The target was a cupin domain-containing protein from Pseudomonadota, possibly a single domain of it: MSTQAGTILNGEGEVFANSHGSVERIVLHAGGSIARHNHPGQDVIVTVLSGGLDVVLDDGEKHPLYAGDTLAFNGRHYFAADATADTVAIHTTIRE

The starting binder was a nanobody, numbered sequentially along its chain: EVQLVESGGGLVQAGGSLRLSCVASGITIEGRKMAWYRQPPGNERDWVATIRSYIMNYADSVKGRFTVSRDNAKNTLYLQMNSLEPEDTATYYCWDKLSDIWGQGTLVTVSS

The two are predicted to dock like this:
């Protein structure tokens, strides 16, 4: 049973979730992908910690992201991405 | 009881395509970490592709040629294999991480 207020998380998967949103750590090998999807009623923030993502919004709006870049968009838009290198990213949703 | 049943294997010419199916029962596959593995003749089982939620990863040897996907309504995992090479010849297995259950496999033979 932990007595610490904070927890260090360094693996893939859910970092945090509540009724207001969620945070997920995404780990992709080069050539891996994130399938096309959306998050209606939420805002989406994607931050690349290492590697790179070729993001496409709504099947056409391209956003190449590199380590240190953050992309923010309304979740009604469809998101897909391909990893251009071994990539770690943080995917955050916030309910409107 | 969890069961995974692969199908869609067969004999195909180099450069051809096949789509493998893995029909699941006893679990709902949506969101689960699942994978395809393959065992070439006389060799050990090798990882091919993994899917979890929207996230897909691939072995170097199949990147750009193979795509993993699922149809939640049919409770089925797929492996689309394009630009097949003789080195892709193997028995292909579906695996569910949580249950640690494997299918019986489906044989793919790629002739030159």
């Amino acid at each position: 049973m932990s007595t610490q207020a904070g927890t260090i998380l360094n693996g893939e998967g859910e970092v945090f979730a509540n009724s207001h949103g969620s945070v997920e750590r995404i780990v992709l090998h080069a050539g891996g992908s994130i399938a096309r999807h959306n998050h209606p009623g939420q805002d989406v923030i994607v931050t690349v910690l290492s590697g790179g993502l070729d993001v496409v919004l709504d099947d056409g709006e391209k956003h190449p992201l590199y380590a240190g870049d953050t992309l923010a968009f309304n979740g009604r838009h469809y998101f897909a991405a391909d990893a251009t290198a071994d990539t770690v990213a943080i995917h955050t949703t916030i309910r409107e | 009881e969890v069961q995974l049943v692969e199908s869609g294997g067969g004999l195909v010419q180099a450069g051809g395509s096949l789509r493998l199916s893995c029909v699941a029962s006893g679990i709902t596959i949506e969101g689960r970490k699942m994978a395809w593995y393959r065992q070439p003749p006389g060799n050990e089982r090798d990882w091919v592709a993994t899917i979890r939620s929207y996230i897909m990863n691939y072995a170097d040897s199949v990147k750009g040629r193979f795509t993993v996907s699922r149809d939640n309504a049919k409770n089925t995992l797929y492996l689309q294999m394009n630009s097949l090479e003789p080195e892709d010849t193997a028995t292909y297995y579906c695996w569910d991480k949580l249950s640690d259950i494997w299918g019986q496999g489906t044989l793919v033979t790629v002739s030159s």

All structures and binding changes were predicted computationally, and none was confirmed by measurement.

The first variant combined I55R and M56L in the binder's CDR2. I55 lay against target I26 and L28, while M56 touched target A35 and made a backbone hydrogen bond with target S33. The pair was predicted to weaken binding greatly. No reliable pose emerged, but a charged arginine may have suited the two hydrophobic strand residues poorly.

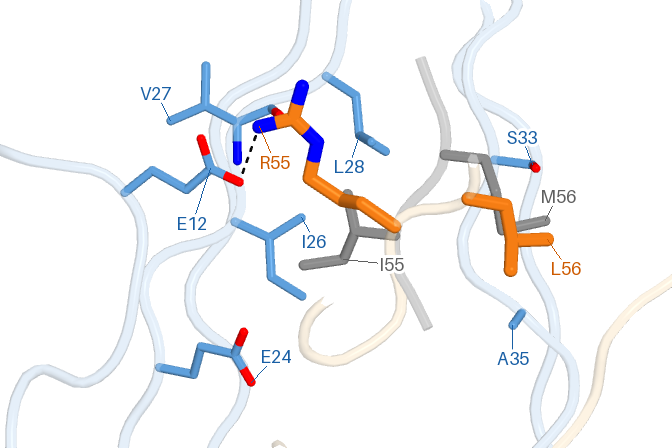
I55R and M56L near target I26, L28, S33 and A35, with old side chains in gray, new ones in orange and target residues in blue. These views use one predicted model apiece and draw its polar contacts as dashes; the text goes by what most predictions agree on, which may be fewer bonds.

The starting design remained the parent for R52N, Y54L and M56N, all in CDR2. R52 formed salt bridges with target E12 and E24, Y54 rested against target A35 and H37 with a backbone hydrogen bond to A35, and M56 met target S33 and A35. The computed effect was highly unfavorable. The complex could not be modelled with confidence, and no single substitution could be blamed.

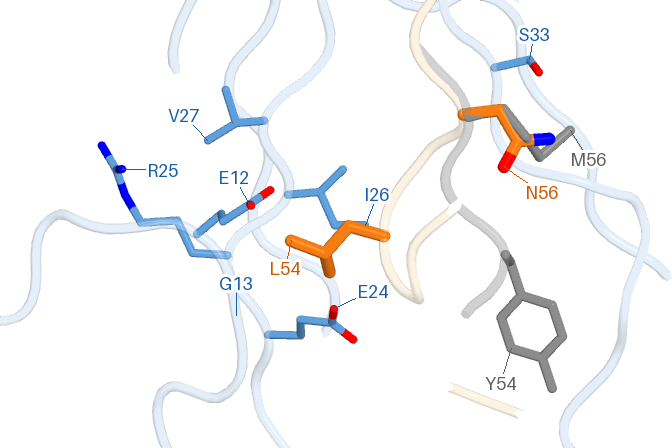
Y54L and M56N laid onto the parent's pose, with target E24, I26 and S33.

R52Y, Y54W and I55L replaced the arginine facing target E12 and E24, the tyrosine at target A35 and H37, and the isoleucine at target I26 and L28. This variant lost predicted affinity. Its pose was uncertain, though the result hinted that hydrophobic character alone was not enough along this stretch.

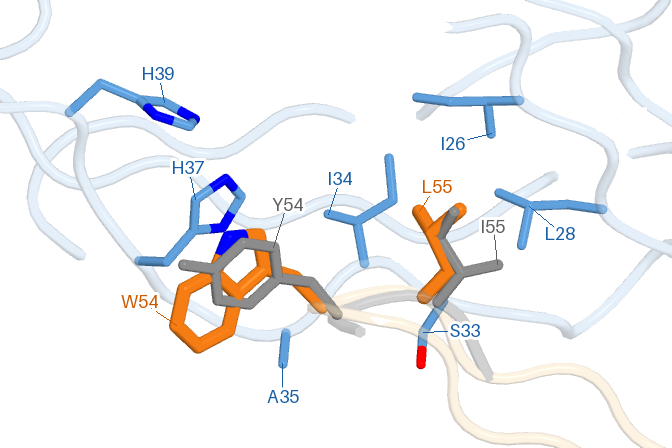
Y54W and I55L with target I26, L28, A35 and H37.

Y58L changed a CDR2 tyrosine that only grazed target H29, G31 and G32. For this variant, binding probably persisted about unchanged. The leucine still brushed target H29, and the ring apparently contributed little at this edge of the site. Y58 was kept.

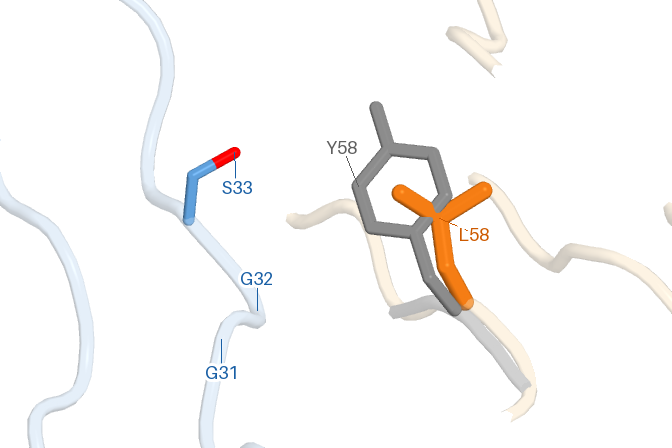
Y58L beside target G31, G32 and S33.

Y54Q, on its own, replaced the ring lying against target loop residues A35 and H37. What it did, basically, was reduce predicted binding sharply. No trustworthy pose remained, suggesting that a flexible polar side chain could not stand in for the tyrosine's broad, flat surface.

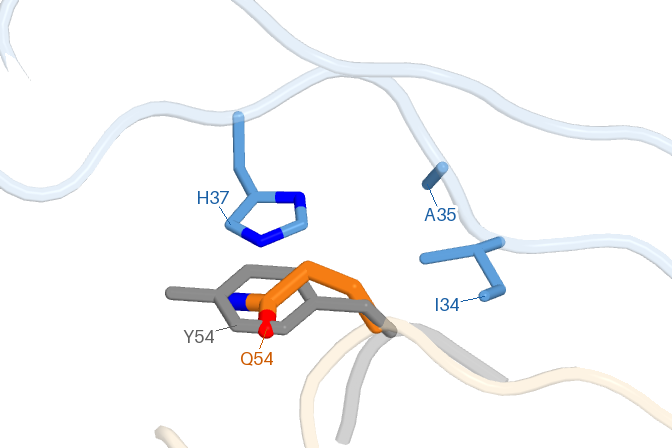
Y54Q with target I34, A35 and H37.

Y54W, I55Y and Y58G altered the contact with target A35 and H37, the contact with target I26 and L28, and the light touch near target G31. Together they greatly weakened predicted binding. The pose was unresolved. Two enlarged neighboring side chains may have crowded the interface, or glycine may have loosened the binder's backbone.

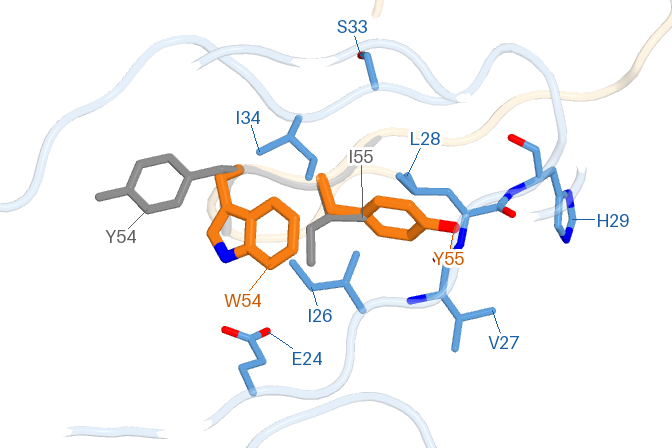
I55Y and Y54W laid onto the parent's pose, with target I26, L28, S33 and I34.

The next variant carried I55S, M56L and N57W. I55 and M56 met target I26, L28, S33 and A35, while N57, also in CDR2, touched target L28 and H29 and hydrogen-bonded to the backbone of target V27 and H29. The predicted effect was strongly unfavorable, with no dependable pose. Tryptophan was unlikely to reproduce the small amide's hydrogen bonds, although its role was not isolated.

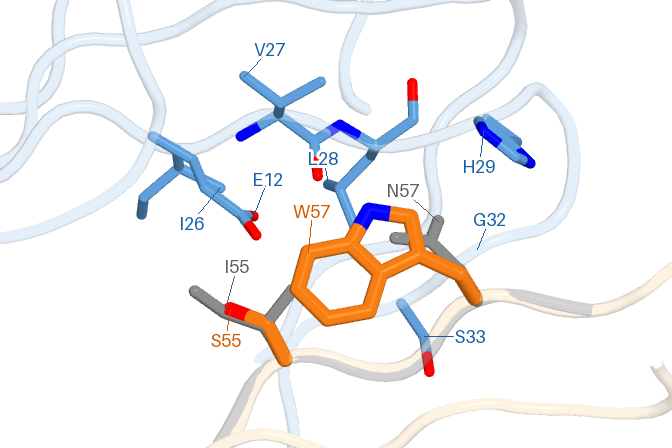
N57W and I55S laid onto the parent's pose, with target I26, V27, L28 and H29.

R52I removed the positive charge that paired with target E12 and E24. The variant roughly kept its predicted affinity and was not carried forward. The isoleucine leaned against target E12, and binder M56 gained contact with target S33. Salt bridges carry a cost in displaced water, so simple packing may have been worth about as much here.

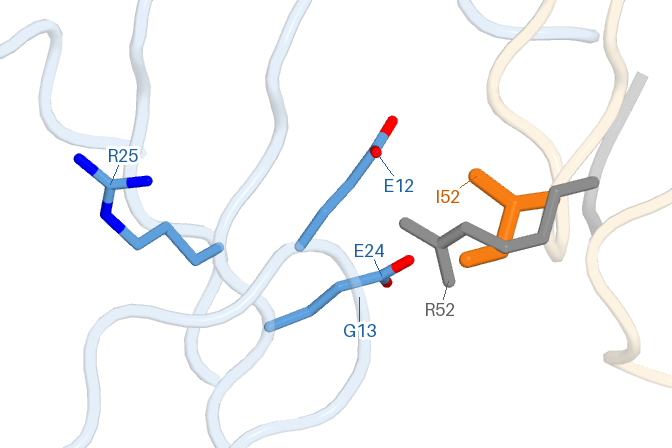
R52I with target E12, G13 and E24.

R52L and S53D replaced that same salt-bridging arginine and a CDR2 serine with no consistent target contact. For this variant, binding probably improved, and it became the parent. L52 sat against target E12, while D53 came close to the like charge of target E24. That normally repulsive pairing did not explain the gain. Leucine may have fitted well, but neither substitution was tested alone.

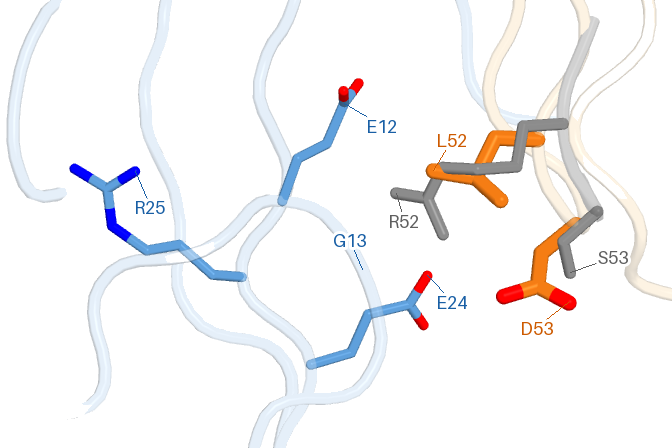
R52L and S53D with target E12, G13 and E24.

I55A shortened the side chain resting on target I26 and L28. Its basic effect was to boost predicted binding, and the variant became the new parent. The alanine made only glancing contact with target I26, L28 and S33. Less contact is not an obvious benefit, but trimming the side chain may have let CDR2 settle more comfortably against the target's strands.

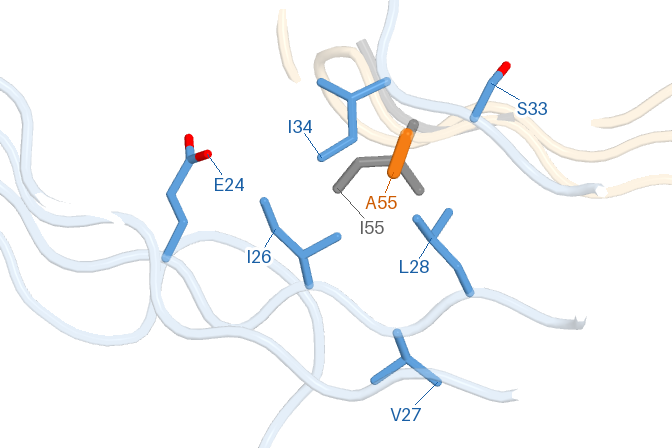
I55A with target I26, L28 and S33.

N57D put an acid in place of the amide that hydrogen-bonded to the backbone of target V27 and H29. It was predicted to weaken binding. D57 still touched target L28 and H29, kept the bond to the H29 backbone and added another to that histidine. However, the bond to target V27 disappeared, and binder M56 lost its packing against target S33. Aspartate lacks asparagine's side-chain hydrogen bond donor, which the V27 backbone probably needed.

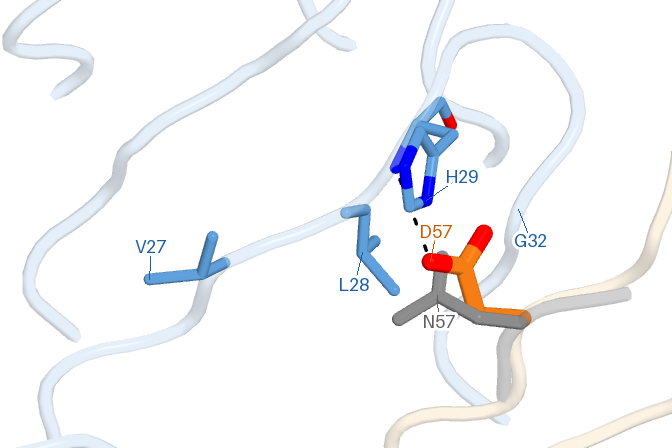
N57D with target V27, L28 and H29.

L52M, D53S and Y54N changed the binder residues touching target E12, target E24, and target A35 and H37, respectively. The computed effect was very unfavorable. M52 reached target E12 and G13, and S53 hydrogen-bonded to target E24. N54 kept the backbone bond to target A35 and the contact with H37, but no longer packed against A35. Losing the ring plausibly outweighed the new contacts.

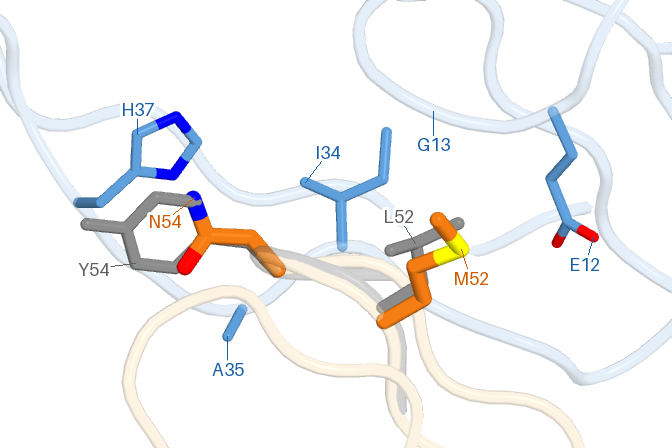
Y54N and L52M with target E12, G13, A35 and H37.

Y54S, alone, exchanged the ring at target A35 and H37 for a small hydroxyl side chain. This variant lost much of its predicted affinity. The backbone hydrogen bond to target A35 survived, but packing against both residues vanished. The tyrosine side chain therefore seemed to matter in its own right.

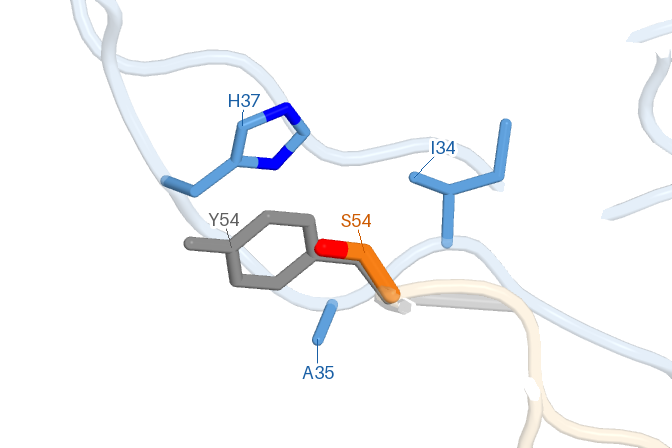
Y54S with target I34, A35 and H37.

Y54H and N57D together altered the contact with target A35 and H37 and the bonds to the backbone of target V27 and H29. For this variant, binding probably deteriorated severely. H54 kept the backbone bond and touched target H37, but lost the packing against A35. D57 again gave up the bond to target V27, and binder M56 again lost its packing against target S33. The drop exceeded that of N57D alone, suggesting that a smaller, more polar ring was no match for tyrosine.

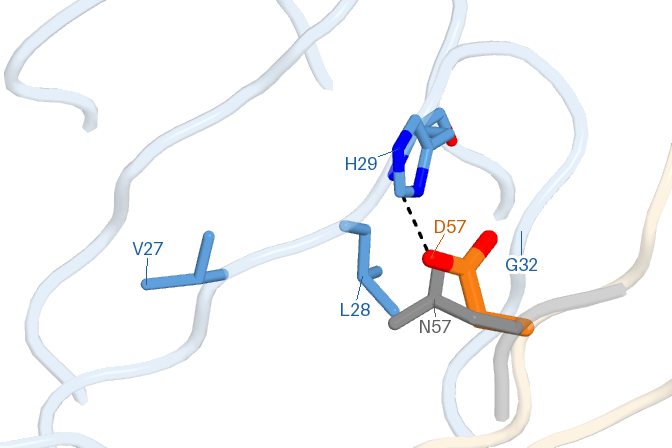
N57D beside target V27, L28, H29 and G32.

Y54G and Y58P replaced the tyrosine at target A35 and H37 and the one that now just brushed target G31. What they did was cut predicted binding steeply. No convincing pose was found. Glycine offered no side chain for packing, and proline may also have distorted the binder's backbone.

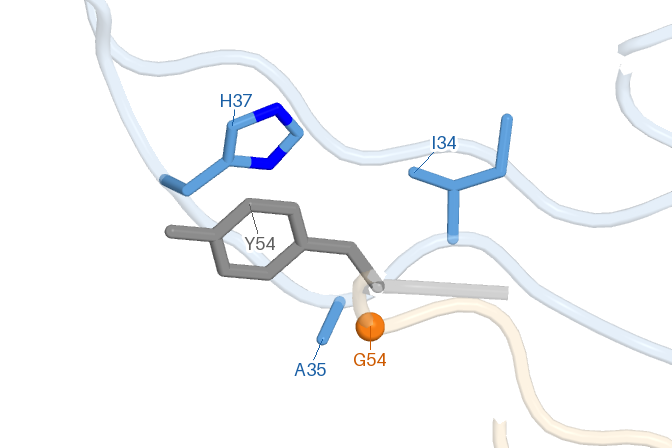
Y54G laid onto the parent's pose, with target I34, A35 and H37.

K33Y, Y54T and Y58Q changed a CDR1 lysine salt-bridged to target E12, the tyrosine at target A35 and H37, and the tyrosine near target G31. They weakened predicted binding. Y33 scarcely reached target E12, and Q58 made no lasting contact. T54 kept the backbone bond and touched target H37, but lost the packing against A35. The missing salt bridge, the missing ring at 54, or both could have been responsible.

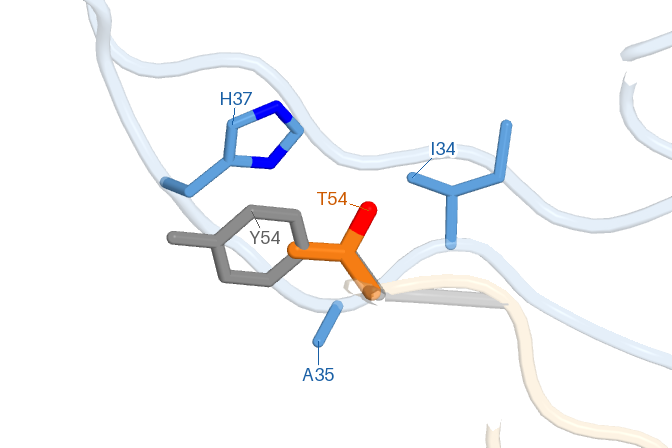
Y54T with target I34, A35 and H37.

E30D, D53R and M56L came next. Binder E30, in CDR1, had no regular target contact, D53 lay against the like-charged target E24, and M56 touched target S33 and A35. The predicted effect was favorable, and this variant became the parent. R53 lay along target E24 and formed a salt bridge with it. L56 kept the backbone bond to target S33 and the contact with A35, while D30 stayed off the target. Turning repulsion into attraction was the likeliest reason, although no variant isolated it. M56L had also appeared in two variants that fared poorly, a reminder that a combination says little about each member.

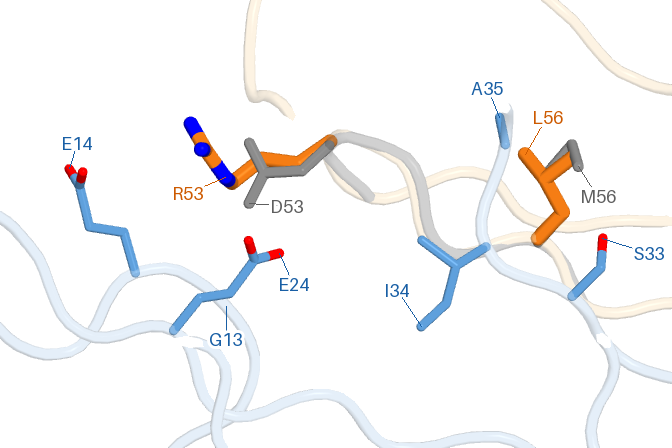
M56L and D53R with target E24, S33 and A35.

L56Q made a polar residue of the leucine that touched target A35 and bonded through its backbone to target S33. The variant roughly kept its predicted affinity, and L56 was retained. Q56 preserved both interactions and added another hydrogen bond to target S33, perhaps no better than one it could make with water.

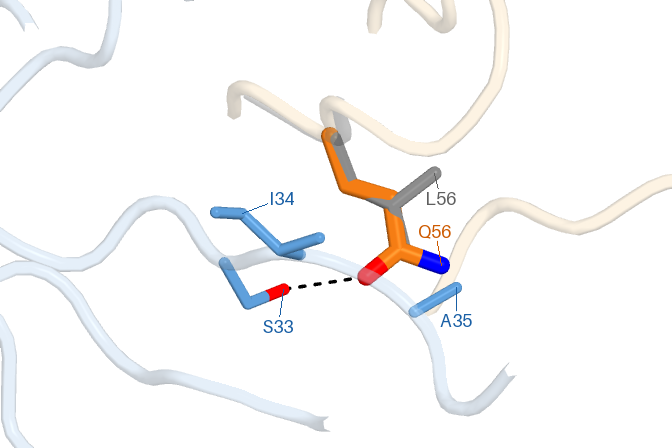
L56Q with target S33, I34 and A35.

The best design overall carried E30D, R52L, S53R, I55A and M56L. It was predicted to bind far better than the starting nanobody, with moderate confidence in the modelled interface: EVQLVESGGGLVQAGGSLRLSCVASGITIDGRKMAWYRQPPGNERDWVATILRYALNYADSVKGRFTVSRDNAKNTLYLQMNSLEPEDTATYYCWDKLSDIWGQGTLVTVSS

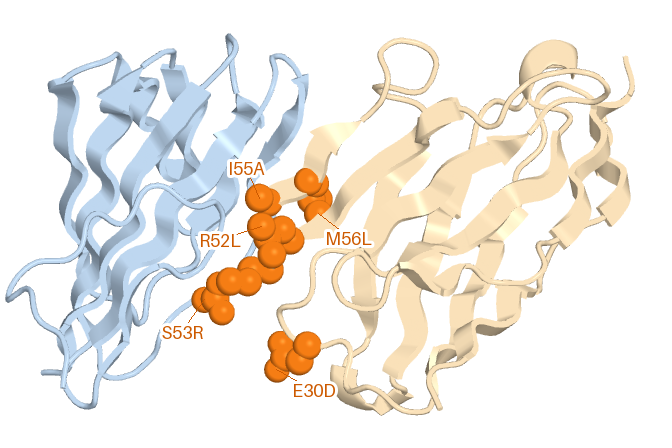
The final complex, with the target in pale blue, the binder in pale orange and side chains that differ from the start as orange spheres.

Against this target, the predictions favored an interface carried by CDR2, with backbone hydrogen bonds from binder positions 54 and 56 to target A35 and S33. Position 54 called for tyrosine against target A35 and H37, since every variant that replaced it fared worse. Position 57 preferred asparagine, which bonded to the backbone of both target V27 and H29. Position 55 did best with a small alanine opposite target I26 and L28.

On the target's acidic side, the favored design placed leucine at 52 against target E12 and G13 and arginine at 53 against target E24, and kept K33 paired with target E12. Framework K63, never varied, touched target G31. Position 56 accepted leucine or glutamine, and position 58 tolerated leucine. The predictions argued against replacing Y54 or putting an acid at 57 and, less certainly because those substitutions came in combinations, against bulky side chains at 55 or 57.